Engineer: The target is a carrier domain-containing protein from Streptomycetaceae: MSPVQSILRSALTAKFEVPGSAIVPEASLESLGLDSLSLAELALILQEELGVKVEEHETAGSTTVGELSRVLLAKCATATAGAQ

The starting nanobody, numbered sequentially along its chain: EVQLVESGGGLVQPGGSLRLSCAASGFTIGDYVMAWFRQAPGKEREGVSGIVPSSGRAYYADSVKGRFTISSDNAKNTVYLQMNSLRPEDTAVYYCARIDFEFDSDDNDVEKFYWGKGTLVTVSS

Analyst: All structures and binding effects here are model predictions, not experimental findings.

Engineer: Does Gly50Ser, in the nanobody's CDR2, weaken binding?

Analyst: No, it is predicted to strengthen it. Glycine only grazes the target's Thr78, whereas serine rests against Ala74 and hydrogen-bonds to its backbone, a plausible source of the gain. The binder's framework Phe37 also reaches target Ala77. This mutant becomes the parent.

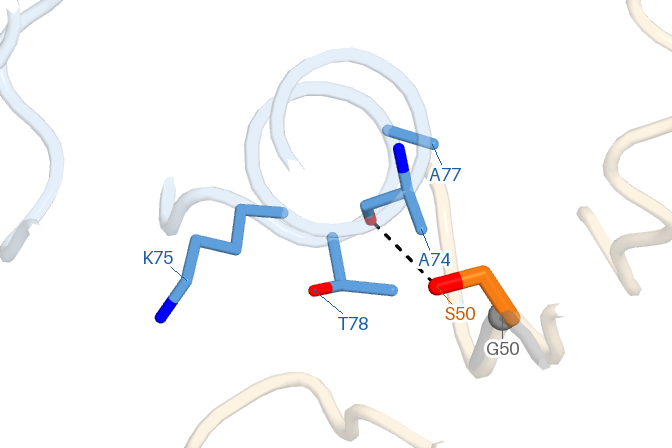
Gly50Ser beside target Ala74, Lys75, Ala77 and Thr78, with the old side chain gray, the new one orange and target residues blue. The close-ups each come from a single predicted structure, whose polar contacts are dashed; the text goes by what most predictions agree on, which may be fewer bonds.

Engineer: Is binding preserved, improved or reduced following Val33Leu in CDR1?

Analyst: Sharply reduced, the model predicts. Valine sits against the target's Arg70 and Ala74, and with leucine no reliable complex emerges. The longer side chain probably lacks room against this helix.

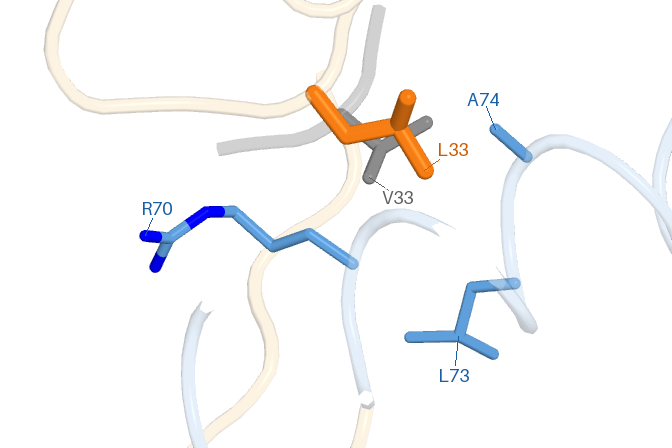
Val33Leu with target Arg70, Leu73 and Ala74.

Engineer: How does Phe101Leu, in CDR3, stack up against the parent?

Analyst: Roughly level in predicted binding. Leucine covers the same target residues, Gln5, Ser69 and Leu73, so an aromatic ring seems unnecessary here. The parent stays.

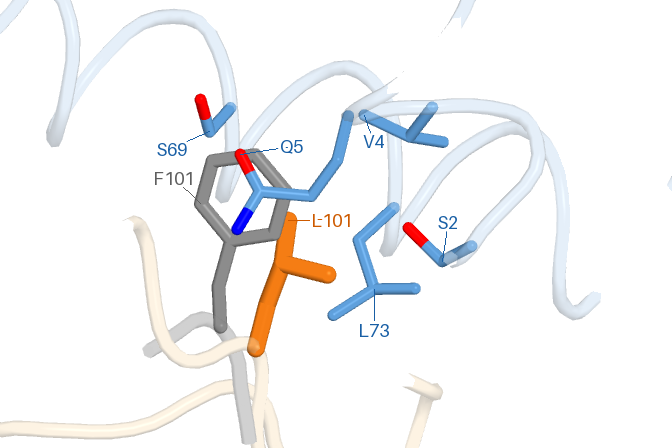
Phe101Leu with target Gln5, Ser69 and Leu73.

Engineer: Is Tyr59Leu/Phe103Tyr/Glu111Asn an improvement?

Analyst: No, it's a large predicted step backward. In the parent, CDR2's Tyr59 lies on target Ala74 and Lys75, while in CDR3 Phe103 meets Pro25 and Val65, and Glu111 meets Ser2 and Leu73. The mutant has no dependable pose, and the blame can't be divided.

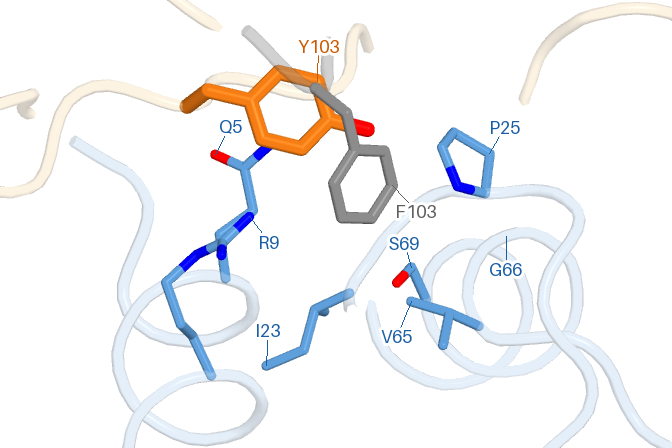
Phe103Tyr near target Pro25 and Val65, with the mutant laid onto the parent's pose.

Engineer: Verdict on Asp107Asn in CDR3?

Analyst: Computed as neutral. Aspartate forms a salt bridge with the target's Arg9, which uncharged asparagine only brushes. That bridge may be worth little, or a new hydrogen bond from binder Tyr59 to target Glu58 may offset its loss.

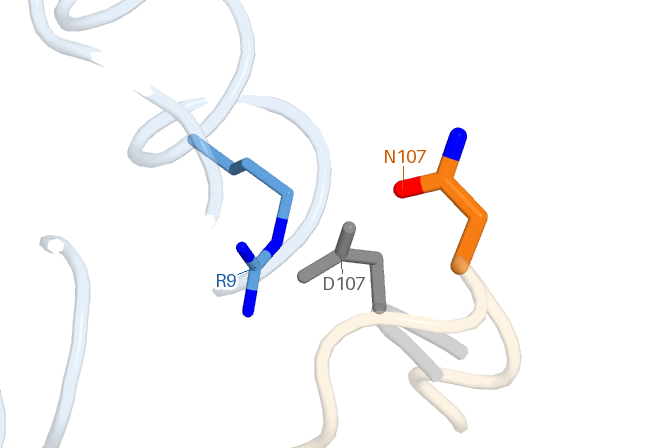
Asp107Asn beside target Arg9, with the parent laid onto the new pose.

Engineer: Does Ser50Gly/Ser54Tyr/Tyr59Phe/Phe103Leu weaken binding?

Analyst: Yes, heavily in the prediction, with no credible pose left. It removes the serine's bond to target Ala74, adds bulk near Arg70, strips Tyr59 of its hydroxyl and shrinks the side chain on Pro25 and Val65. The starting design docks with Gly50, so that reversal alone is an unlikely explanation.

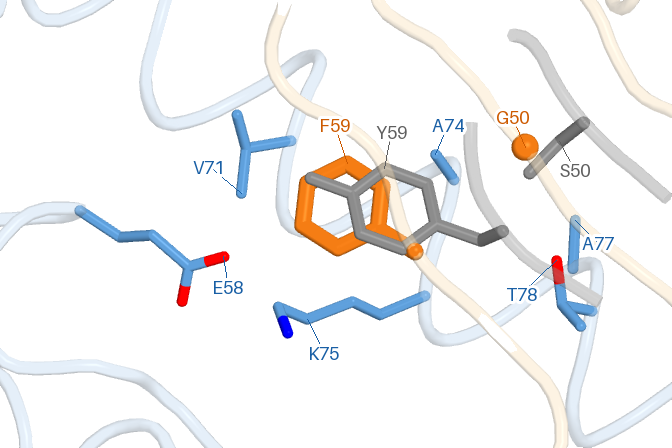
Tyr59Phe and Ser50Gly with target Glu58, Ala74, Lys75 and Thr78.

Engineer: Is binding preserved, improved or reduced following Phe101Asp/Glu102Ser/Phe113Tyr, all in CDR3?

Analyst: Improved, by prediction. Asp101 hydrogen-bonds to the target's Gln5 and Ser69 while still touching Leu73, so this partly polar spot accepts a polar partner. Ser102 loses the glutamate's backbone bond to Gln5, and neither residue at 113 makes steady contact. No substitution can be credited alone, and all three enter the new parent.

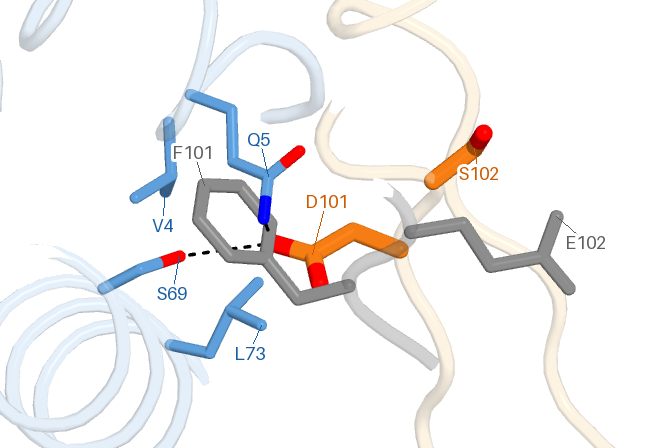
Phe101Asp and Glu102Ser with target Gln5, Ser69 and Leu73.

Engineer: How does Tyr32Arg/Ser55Asn/Ser102Asp/Asn108Arg stack up?

Analyst: About level in the model. Binder positions 32 and 102 only skim target Arg70 and Gln5, before and after, and 108 has no lasting contact. Asn55 gives up the serine's hydrogen bond to target Glu67 at no evident net cost. The parent stays.

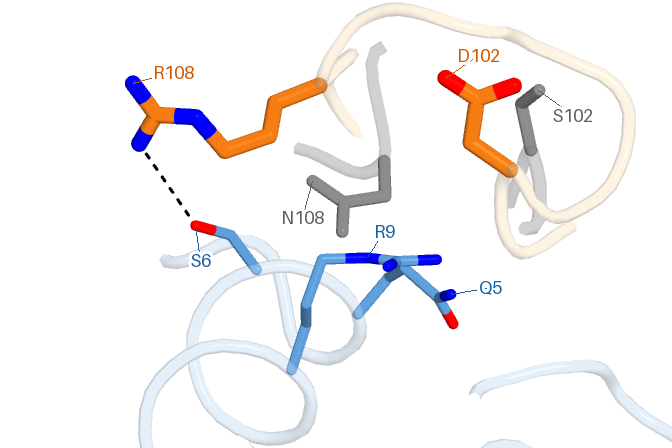
Asn108Arg and Ser102Asp with target Gln5, Ser6 and Arg9.

Engineer: Is Arg57Leu/Asp101Phe/Asp107Gly/Val110Gly an improvement?

Analyst: Yes, a predicted improvement. Phe101 trades the aspartate's hydrogen bonds for packing across target Gln5, Gly66, Ser69 and Leu73. The other three positions have little direct contact, but binder Asp109 gains a salt bridge to target Arg9. The two glycines may let CDR3 settle differently, though nothing isolates their effect. This becomes the parent.

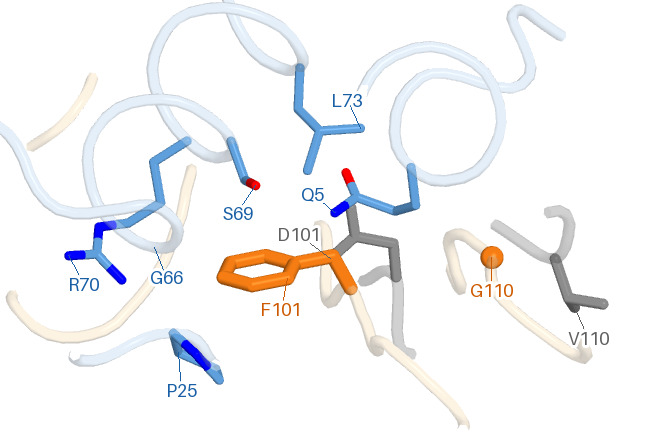
Asp101Phe and Val110Gly with target Gln5, Gly66, Ser69 and Leu73.

Engineer: Verdict on Ser50His?

Analyst: Strongly detrimental, as predicted. The serine's bond to the backbone of target Ala74 gives way to no trustworthy pose at all. An imidazole ring is probably too bulky so near the helix.

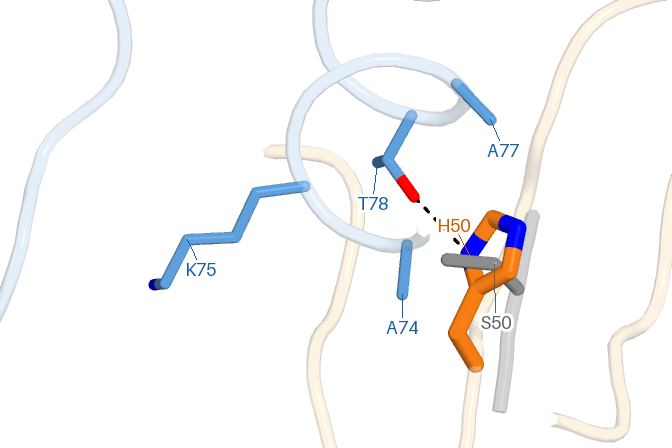
Ser50His with target Ala74, Lys75, Ala77 and Thr78.

Engineer: Does Ser50Pro/Phe101Ser/Glu111Phe weaken binding?

Analyst: Yes, it is expected to. Pro50 touches target Ala74 but cannot donate a hydrogen bond. Ser101 bonds to Gln5 yet covers less surface. Phe111 lies on Leu73, Cys76 and Ala77, abandoning the glutamate's bonds to the backbone of Val4 and Gln5. The whole binder shifts, and its Phe103 leaves target Leu8, Arg9 and Ile23.

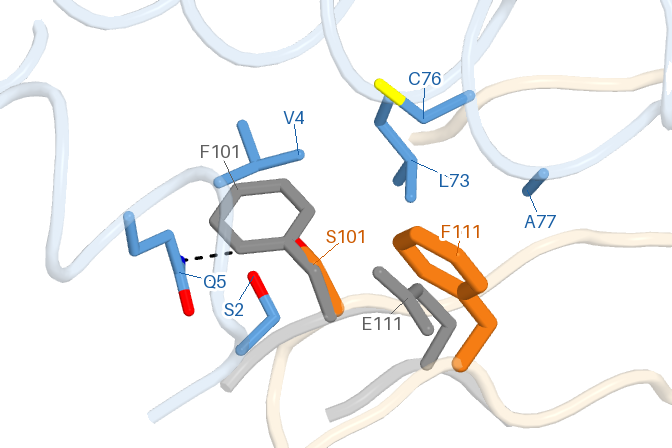
Glu111Phe and Phe101Ser with target Gln5, Leu73, Cys76 and Ala77, with the parent laid onto the new pose.

Engineer: Is binding preserved, improved or reduced following Asp31Met/Val33Ala/Phe101Ala/Asp109Glu?

Analyst: Preserved, the model says. Position 31 in CDR1 stays peripheral, and Ala33 keeps valine's contacts with target Arg70 and Ala74. Ala101 retains only Gln5, and Glu109 loses the Arg9 salt bridge. The contacts don't explain why those losses cost so little. The parent is unchanged.

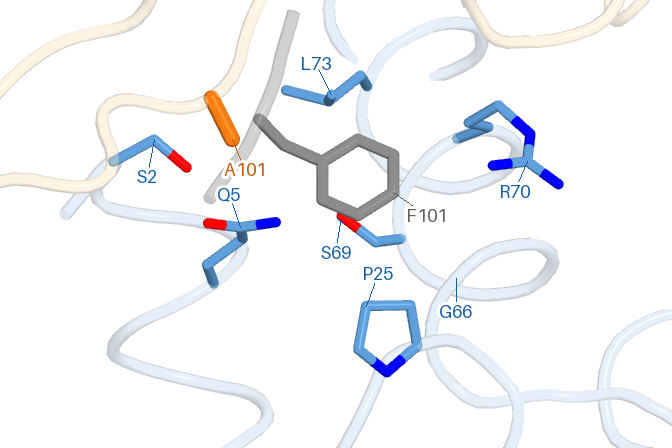
Phe101Ala with target Gln5, Gly66, Ser69 and Leu73.

Engineer: How does Phe103Tyr stack up on its own?

Analyst: Behind the parent in predicted binding. Phenylalanine nestles among target Gln5, Leu8, Arg9, Ile23 and Val65, whereas tyrosine keeps just a hydrogen bond to Gln5. This largely hydrophobic patch probably cannot accommodate the hydroxyl. Binder Asp109 also loses its packing against Gln5 and Arg9.

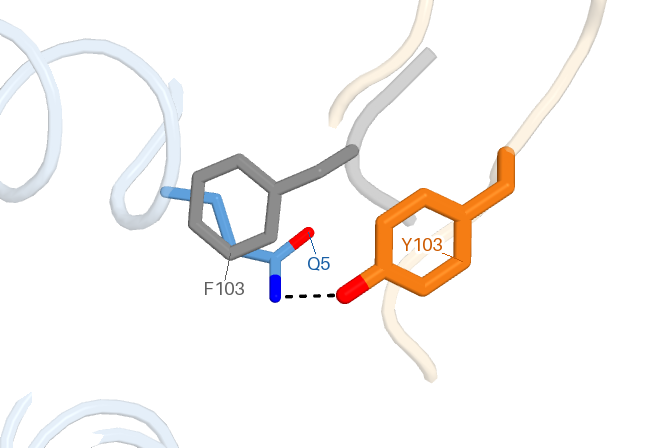
Phe103Tyr beside target Gln5, with the parent laid onto the new pose.

Engineer: Is Tyr32Ile/Leu57Ile/Phe101Tyr/Gly110Thr an improvement?

Analyst: No, a predicted step backward. Tyr101 adds a hydrogen bond to the backbone of target Gly66, Thr110 bonds through its own backbone to Gln5, and the isoleucines have little or no contact. However, binder Phe103 and Asp109 both stop packing against Arg9, which may outweigh the new bonds.

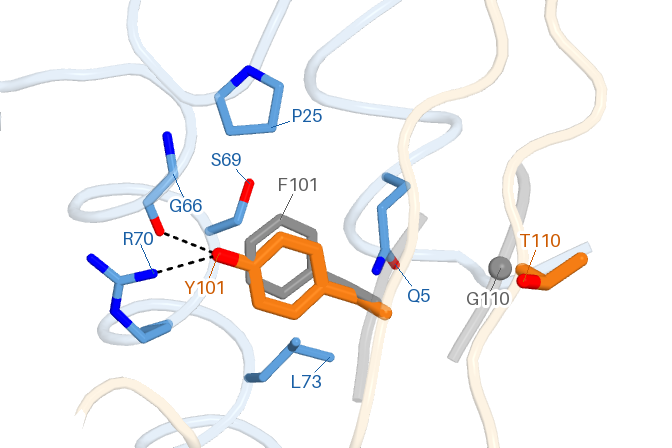
Phe101Tyr and Gly110Thr with target Gln5, Gly66, Ser69 and Leu73.

Engineer: Verdict on Tyr59Glu/Asp109Tyr/Glu111Val?

Analyst: Very detrimental in the prediction. Glu59 gains a salt bridge to target Lys75 but loses the bond to Glu58. Tyr109 drops the Arg9 salt bridge and bonds to the backbone of Val4 and Gln5, which Val111 can no longer do. Binder Phe103 also comes away from Gln5, Leu8 and Arg9. The new polar contacts apparently don't repay these losses.

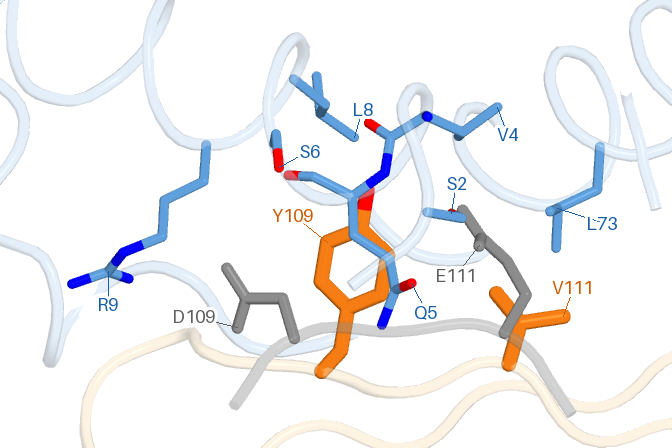
Asp109Tyr and Glu111Val with target Val4, Gln5, Arg9 and Leu73.

Engineer: Does Ser50Leu/Val52Ile/Phe103Lys weaken binding?

Analyst: Yes, severely in the model, which finds no convincing pose. Two CDR2 side chains grow against target Ala74 and Arg70, and a positive charge replaces the ring beside Leu8, Ile23 and the likewise positive Arg9. Crowding or charge could be responsible.

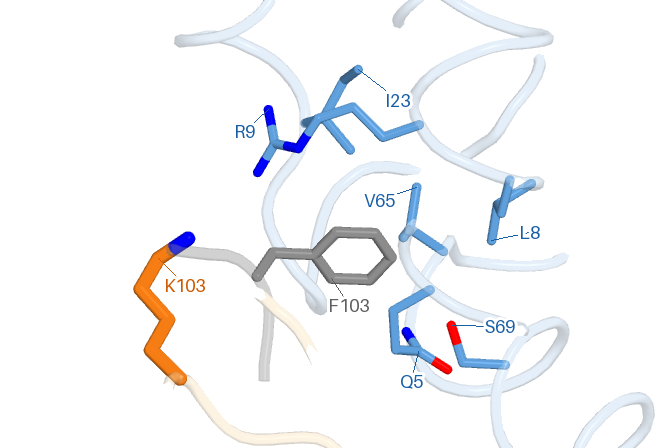
Phe103Lys near target Leu8, Arg9, Ile23 and Val65, with the mutant laid onto the parent's pose.

Engineer: Is binding preserved, improved or reduced following Glu111Tyr?

Analyst: Reduced, by prediction. Tyrosine packs against target Ser2, Val4 and Leu73 but loses the backbone bonds to Val4 and Gln5. Those residues begin a helix, where exposed backbone NH groups suit a carboxylate, so glutamate probably acts as a cap that the ring cannot replace.

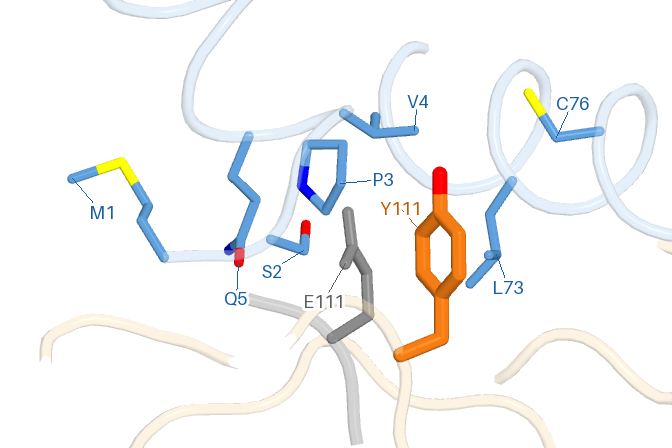
Glu111Tyr with target Ser2, Val4, Gln5 and Leu73.

Engineer: How does Ser50Asn stack up?

Analyst: Far behind in predicted binding, with no reliable pose. Asparagine could in principle hydrogen-bond to target Ala74 as serine does, so polarity seems insufficient. As with histidine, size is the likely obstacle.

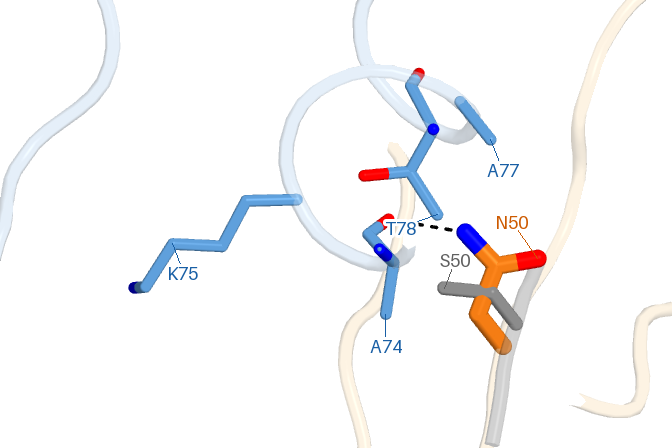
Ser50Asn with target Ala74, Lys75, Ala77 and Thr78.

Engineer: Is Tyr59Gly/Asp109Val/Gly110His an improvement?

Analyst: No, a major predicted setback. Gly59 gives up the tyrosine's hold on target Glu58, Ala74 and Lys75. Val109 still touches Gln5 but cannot pair with Arg9, and His110 finds no steady partner. The binder shifts, and its Phe103 leaves Gln5 and Leu8.

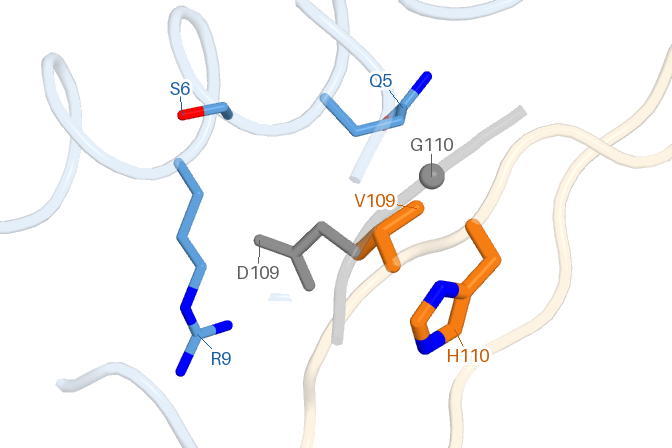
Asp109Val and Gly110His with target Gln5, Ser6 and Arg9.

Engineer: Which design comes out best overall?

Analyst: The current parent, Gly50Ser/Arg57Leu/Glu102Ser/Asp107Gly/Val110Gly/Phe113Tyr relative to the start. Its interface is confidently modelled and its predicted binding is far better: EVQLVESGGGLVQPGGSLRLSCAASGFTIGDYVMAWFRQAPGKEREGVSSIVPSSGLAYYADSVKGRFTISSDNAKNTVYLQMNSLRPEDTAVYYCARIDFSFDSDGNDGEKYYWGKGTLVTVSS

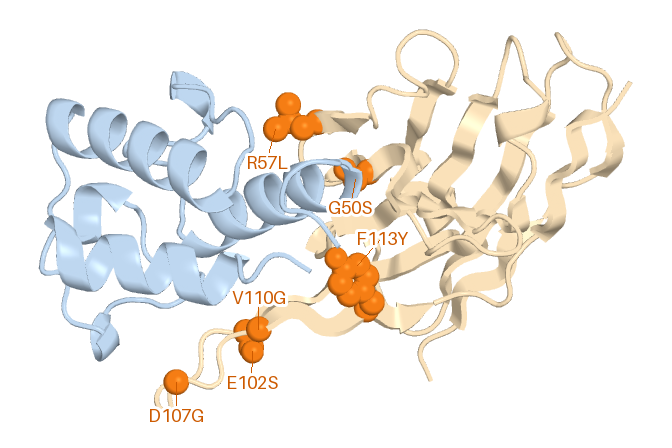
The final complex, with the target pale blue, the binder pale orange and side chains that differ from the start as orange spheres.

Engineer: What does this target want from a binder?

Analyst: Against the target helix bearing Arg70 and Ala74, the predictions favor compact side chains: serine at binder position 50, bonding to the backbone, and valine at 33. Avoid histidine or asparagine at 50 and leucine at 33. Tyr59, spanning target Glu58, Ala74 and Lys75, looks worth keeping, though it is only ever replaced alongside other substitutions.

In CDR3, they favor phenylalanine at 103 for the target's Leu8, Ile23 and Val65 patch, where even an added hydroxyl hurts, and glutamate at 111 for the backbone of Val4 and Gln5. Asp109 pairs with target Arg9, although one mutant loses that bridge and stays level. Position 101 is more forgiving, with leucine matching phenylalanine. Avoid trading the packing of Phe103 for extra polar contacts, since mutants that do so are predicted to bind worse.